Q: What chemical problem does a binder face at this site?

A: The target, a Mycobacteriales protein with an Activator of Hsp90 ATPase homologue 1/2-like C-terminal domain, mixes aromatic and methionine side chains with many acidic ones. A minibinder has to cover greasy surface without stranding charges away from water or a partner. All structures and binding outcomes here are computed, and none is measured.

Q: The target sequence is: MTNTAREHLGQIQRDGDLVGIRYERVLRHPVAKVWRALTESDSLRQWFPTDIAGFGRPGADLTFTFWPETVEYATDEMGMTGLPPVLHGELVTWNPPHELEFRWDTERLHYVLTPDGDGTVLVFTVWLGAAPDVSGVEDPAAGYHVCLDRLAAALDAEPVGMPPASEVHALERRYADAFGSSHV

The 93-residue starting binder is: MDLRRRDFSSPWDLLEYARREGGGDDEAIDQMEKLLRSFERRRDDRRGRRFRFFAFFAFKLFAYYLRENGFSVDREMLSSFFKRVLMYLFFMR

Here is the predicted structure of the unmutated complex.
Amino acid sequence: MTNTAREHLGQIQRDGDLVGIRYERVLRHPVAKVWRALTESDSLRQWFPTDIAGFGRPGADLTFTFWPETVEYATDEMGMTGLPPVLHGELVTWNPPHELEFRWDTERLHYVLTPDGDGTVLVFTVWLGAAPDVSGVEDPAAGYHVCLDRLAAALDAEPVGMPPASEVHALERRYADAFGSSHV
Amino acid sequence: MDLRRRDFSSPWDLLEYARREGGGDDEAIDQMEKLLRSFERRRDDRRGRRFRFFAFFAFKLFAYYLRENGFSVDREMLSSFFKRVLMYLFFMR
């Protein structure tokens, strides 16, 4: 049911010197349900790398907390130390259930939800910052692509599976080819 | 010699270059070294396929952020690198 959304690549978006990636996804769920999936911790846990706290008023400070099991895996299994436990951001637009925009660390995420019959058209744009070219943009592009695929799966009450690392790598290469980017 | 065109055939070569030539944060380089050593210790683990794919992504990400930061490791580069690593670990759990 949800695999068609996985085939649609995000597209480079520019605003002056700013580089972003725009995705358009058709979701077979009402706007209110999609809105809850973007904003409620139980739903975020299914598809987004962090919990988000502080929604309410534009200008509010937001905190982004990586899920404990991910941090434990990084520290216990990978031997990583000095990880940032919490990242910060700012709520930019809060217009439930139609428009959400916030800064997450150095990136800005913008969601627009529009009714489409019984479903929703989601337009998601992530702004990565100023850049002279799109070299390396395939990494965040693939990451957010996976997030949106997981969002759709969670909404469909399907298993929100972990993509194999090889599939994420292949997706990065598809984006690099589509963007004309240099590969590492 | 144009160092931006230099091929790094292993993560250890890249770390040696960054430690020798970079003006970056020794703690960030040490953290990446710990990650690579943890990966090597677990290479033959029953989870070896997951570690191989993760090590490939971590190496690719580190090389990318290092090149984008002019082969200097600083707090901003480290934060961006760790953010991406944690995103991938979230997907791989």

What does F56S do in the binder's third helix?

A: The modelled interaction gets much stronger, and this mutant becomes the running best. F56 rests against target H169, whereas serine has no lasting contact. Nearby, binder F57 and K60 pick up target D139, and binder Y64 reaches target S135. Removing the ring may let the helix settle better.

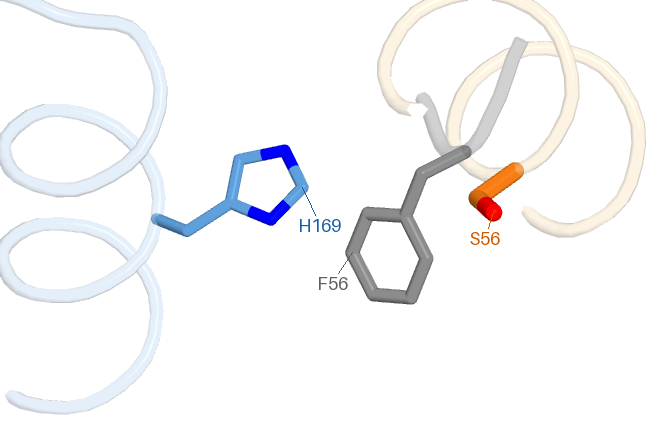
F56S beside target H169, with the old side chain gray, the new one orange and the target blue. Only one of the repeated predictions is pictured each time, with dashes for its possible hydrogen bonds; only those that persist from model to model count as bonds in the text.

Q: What about R67F, further along that helix?

A: Predicted affinity is essentially unchanged, so the running best stands. The arginine only grazes target S135, and phenylalanine finds no regular partner, suggesting that this position contributes little here.

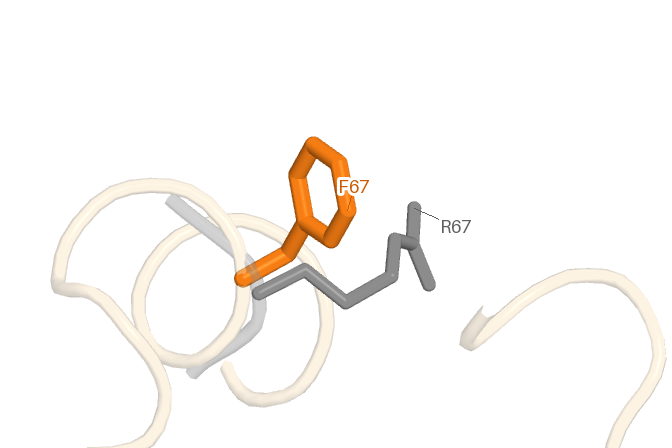
R67F, with the old binder laid onto the new pose and no target residue close enough to draw.

Q: And S79R, F82E and R84W in the fourth helix?

A: Predicted affinity falls sharply, and the mutant is dropped. No reliable binding arrangement emerges. In the running best, S79 skims target L87 and D105, F82 lies against target L83 and P84, and R84 pairs with target E107. Putting a charge on a greasy patch and removing an ion pair could both hurt.

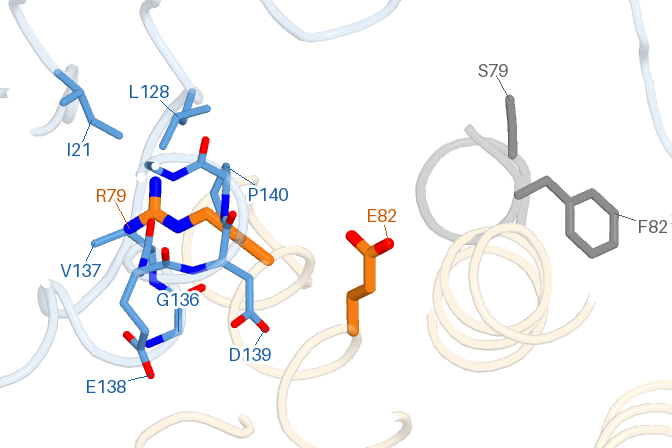
F82E and S79R laid onto the earlier pose, with target residues including I21, L128 and D139.

Q: How does K83R fare?

A: It is predicted to weaken binding and is not kept. The lysine lies along target L87 and W104, hydrogen-bonds to the W104 backbone and forms a salt bridge with target E107. Arginine keeps L87 but pairs with target D105, giving up W104 and E107. The charge is the same, so lysine's slimmer tip probably fits better.

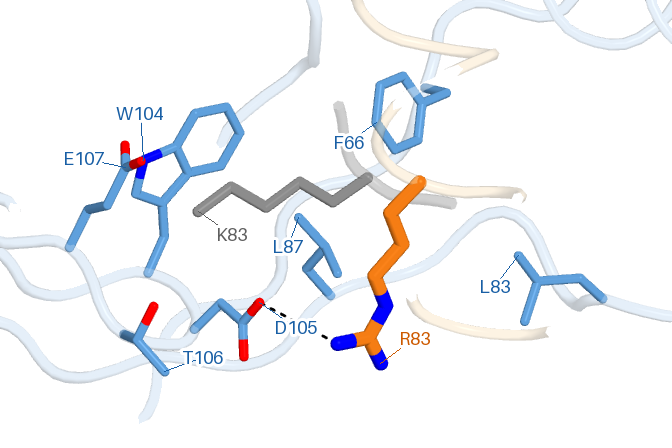
K83R among target L87, W104, D105 and E107.

Q: What comes of F53L, E76Y and L89F?

A: The mutant is about level by the score, and the running best stays. Binder position 53 loses target A165, S166 and H169, while position 76 holds nothing either way. F89 keeps leucine's contacts with target Y73, A74 and M78 and adds M80. Gains and losses may cancel, or each may be small.

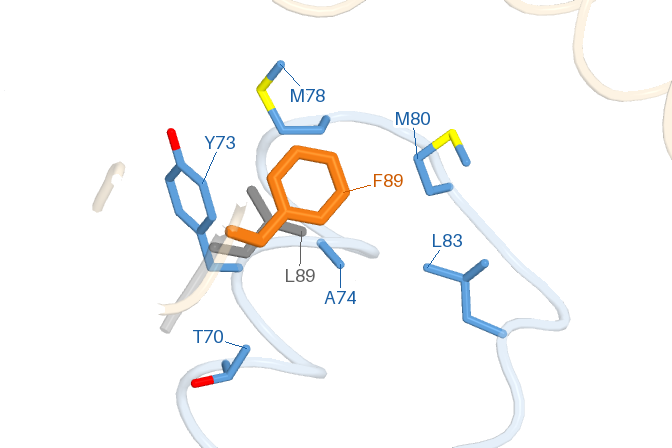
L89F near target Y73, A74, M78 and M80.

Q: What does K60R do alone?

A: The modelled interaction holds steady, so the mutation is set aside. Lysine forms salt bridges with target E138, D139 and E172, and arginine retains the last two. Either positive side chain seems to suit this acidic cluster.

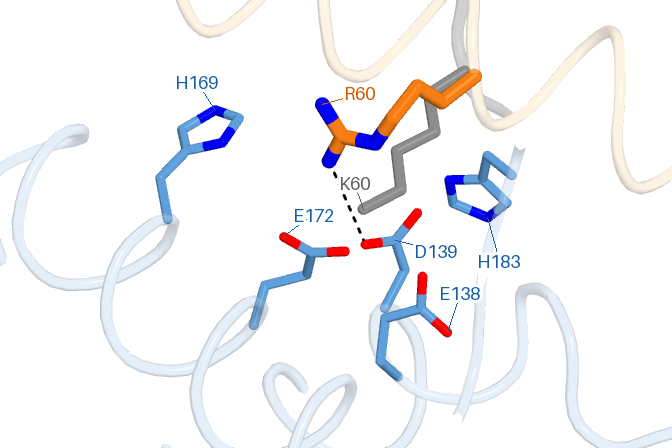
K60R beside target E138, D139 and E172.

Q: How about Y64H, E76Q and F90L?

A: They are predicted to diminish binding greatly and are discarded. The model cannot place this mutant with confidence. Beforehand, Y64 touches target S135 and G136, E76 has no stable partner, and F90 sits among target W47, F48, P49, W67 and R150. Leucine might underfill that aromatic pocket, though its effect is not isolated.

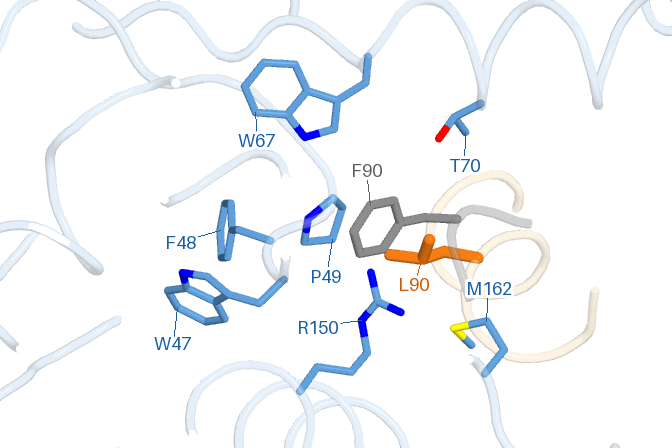
F90L among target W47, F48, P49, W67 and R150.

Q: What happens with K60R, Y88R and F91L together?

A: Predicted affinity rises, making this the running best. Y88 has no dependable contact by this stage, but R88 lies against target V168 and forms a salt bridge with E172. L91 keeps target G143 and V146 while losing C147 and R150. R60 pairs with target D139 and E172 and touches H183. Since K60R alone is neutral, the new ion pair at 88 is a plausible contributor, but it cannot be separated from F91L.

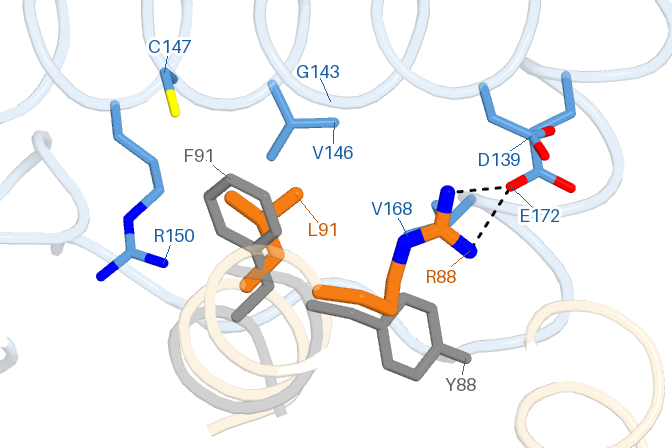
F91L and Y88R near target G143, V146, V168 and E172.

Q: And F53N?

A: Predicted binding hardly moves, and F53 stays. The ring spans target A165, S166 and H169, while asparagine reaches only H169. As with the earlier leucine, losing these contacts appears to cost little.

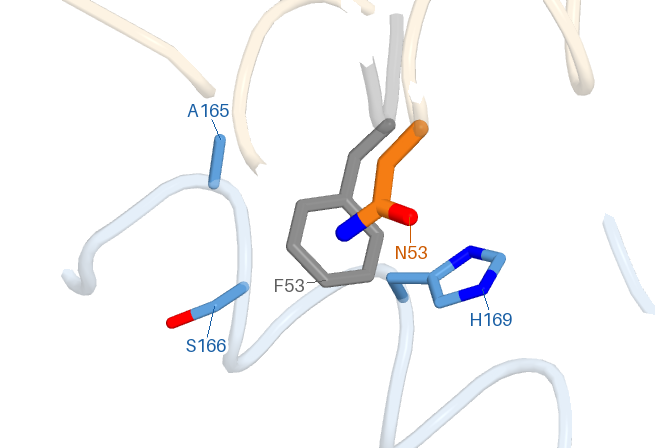
F53N beside target A165, S166 and H169.

Q: What do Y64F, L78Y and F82Y give?

A: A mutant that is far inferior by the score and goes no further. Without its hydroxyl, binder residue 64 loses target S135 and G136. Position 78 engages nothing before or after. Y82 keeps target M80 and L83, adding P84 and a hydrogen bond to the L83 backbone. These contacts do not readily explain so large a drop.

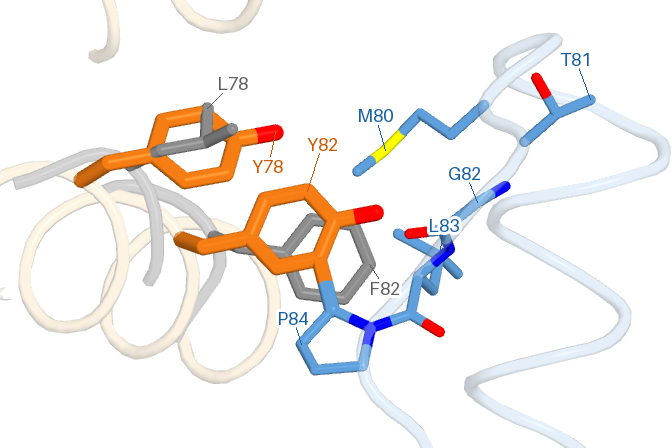
F82Y and L78Y, with the target stretch from M80 to P84.

Q: What about Q31W, R50L and S80H?

A: The modelled interaction gets weaker, so none is adopted. Binder residue 31 trades a hydrogen bond to the target T81 backbone for contact with M80. Residue 50 loses its hydrogen bond to target Y73, while H80 gains one to target D105 and touches T106. The new contacts may not repay the lost polar ones.

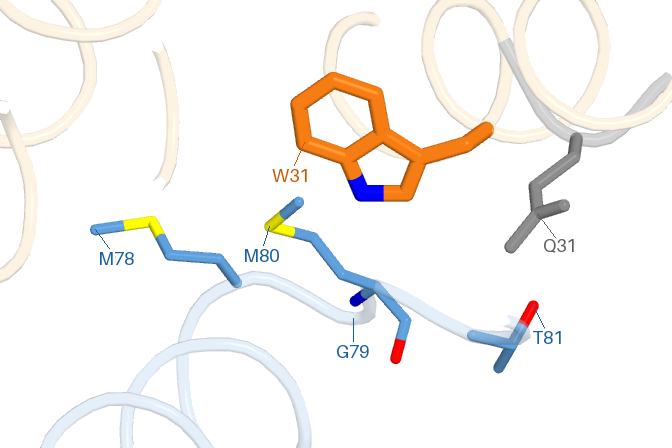
Q31W near target M78, G79, M80 and T81, with the old binder laid onto the new pose.

Q: How do L61M, R84H and R93Q fare?

A: They are predicted to boost binding, and all three enter the running best. M61 reaches target D139 and P140, where leucine has no firm contact. H84 replaces the salt bridge to target E107 with a hydrogen bond and stays against P140. Q93 gives up target M162, keeps E69 and Y73, and hydrogen-bonds to T70 and the E69 backbone. Binder Y65, S79 and S80 also gain hydrogen bonds, to target E107, D105 and T106 respectively. Closer polar matching may be the reason, though no single mutation can be credited.

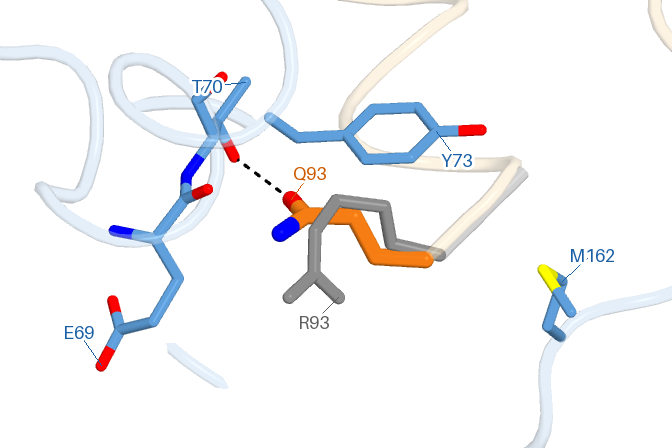
R93Q near target E69, T70, Y73 and M162.

Q: And R60L, R67Y and F82Y?

A: Predicted affinity plunges, leaving the running best in place. No trustworthy complex is found. Leucine cannot reproduce R60's salt bridges to target D139 and E172, nor tyrosine the one R67 now makes to target D133. F82, which lies on target M80, L83 and P84, also gains a hydroxyl. Losing two positive charges beside acids is a likely factor.

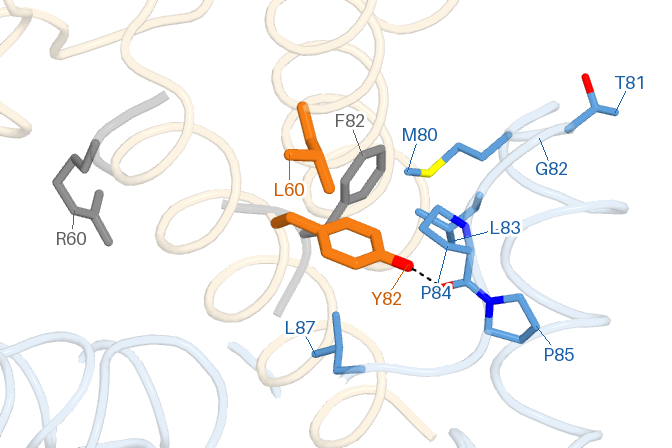
F82Y and R60L, with target residues including M80, L83 and P84.

Q: What follows from M61R, S79N and F90W?

A: The modelled interaction gets much weaker, and the mutant is rejected. The binder shifts on the target. R61 leaves target D139 and P140 for hydrogen bonds to T106 and the L128 backbone, and N79 swaps a hydrogen bond to target D105 for contact with P84. W90 stays in the aromatic pocket but loses target W67 and reaches C147 and M162. The bigger ring may displace the helix, though the other mutations could too.

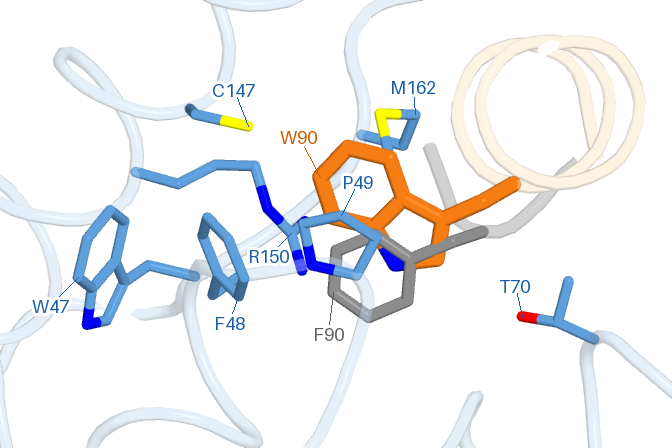
F90W among target W47, F48, P49, C147 and M162.

Q: What about R42Y, F82H and K83R?

A: They are predicted to weaken binding severely and are left behind. The mutant has no convincing placement. In the running best, R42 hydrogen-bonds to the target E77 backbone and touches M78, F82 covers the patch around target L83, and K83 holds target W104 and E107. K83R is already unfavorable alone, and a more polar ring at 82 may add to the cost.

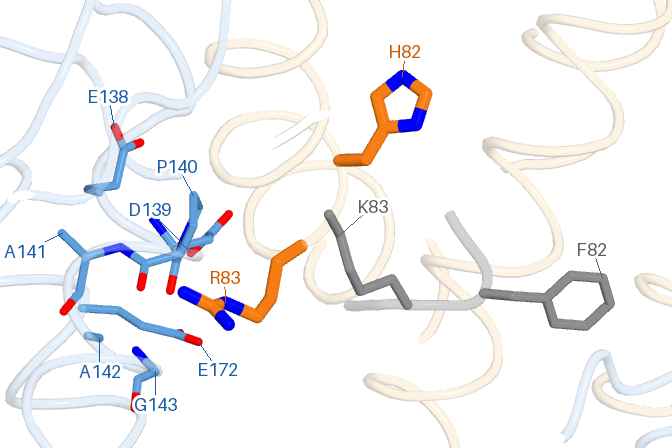
K83R and F82H laid onto the earlier pose, with target residues including E138, D139 and P140.

Q: And Q31A, R50K and R60A?

A: Predicted affinity falls steeply, so the running best is retained. A31 loses a hydrogen bond to the target G82 backbone. K50 leaves target M162 and A165 and only brushes Y73 and M78. A60 forfeits the salt bridges to target D139 and E172, which fits a need for positive charge there without proving it.

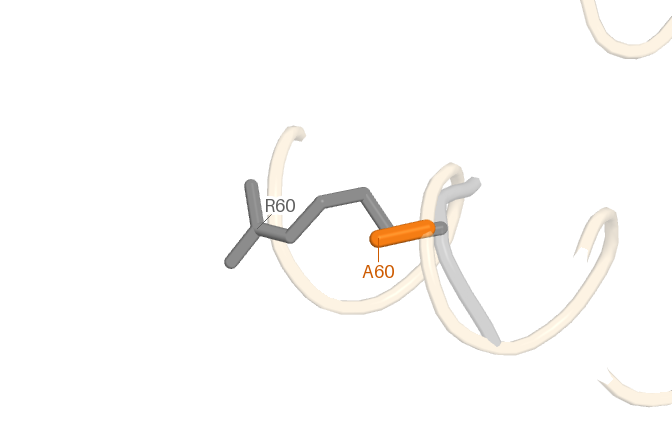
R60A, with the old binder laid onto the new pose and no target residue close enough to draw.

Q: Which design is best overall?

A: The one carrying F56S, K60R, L61M, R84H, Y88R, F91L and R93Q. Its interface is confidently modelled, and it is far superior to the start by the score.

Its sequence is: MDLRRRDFSSPWDLLEYARREGGGDDEAIDQMEKLLRSFERRRDDRRGRRFRFFASFAFRMFAYYLRENGFSVDREMLSSFFKHVLMRLFLMQ

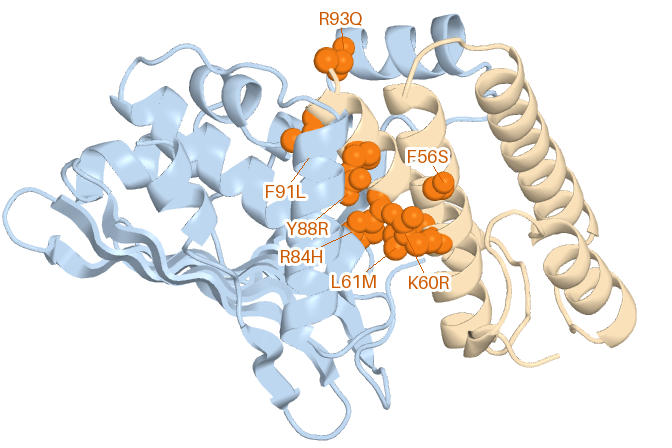
The final complex, with the target pale blue, the binder pale orange and side chains that differ from the start as orange spheres.

Q: What does this target want from a binder?

A: The predictions favor a hydrophobic fourth helix, with F90 in the pocket of target W47, F48 and W67, F82 on target M80, L83 and P84, and leucine or phenylalanine at 89 against target Y73 and M78. Around it they favor lysine at 83 for target W104 and E107, and positive side chains at 60 and 88 for target D139 and E172. Serine is preferred to phenylalanine at 56. M61, H84 and Q93 help as a group, and position 53 is tolerant.

They argue against arginine at 83 and, less directly, against removing the charge at 60, resizing F90, or replacing F82 or Y64. Those latter mutations always come with others, so their individual costs remain uncertain.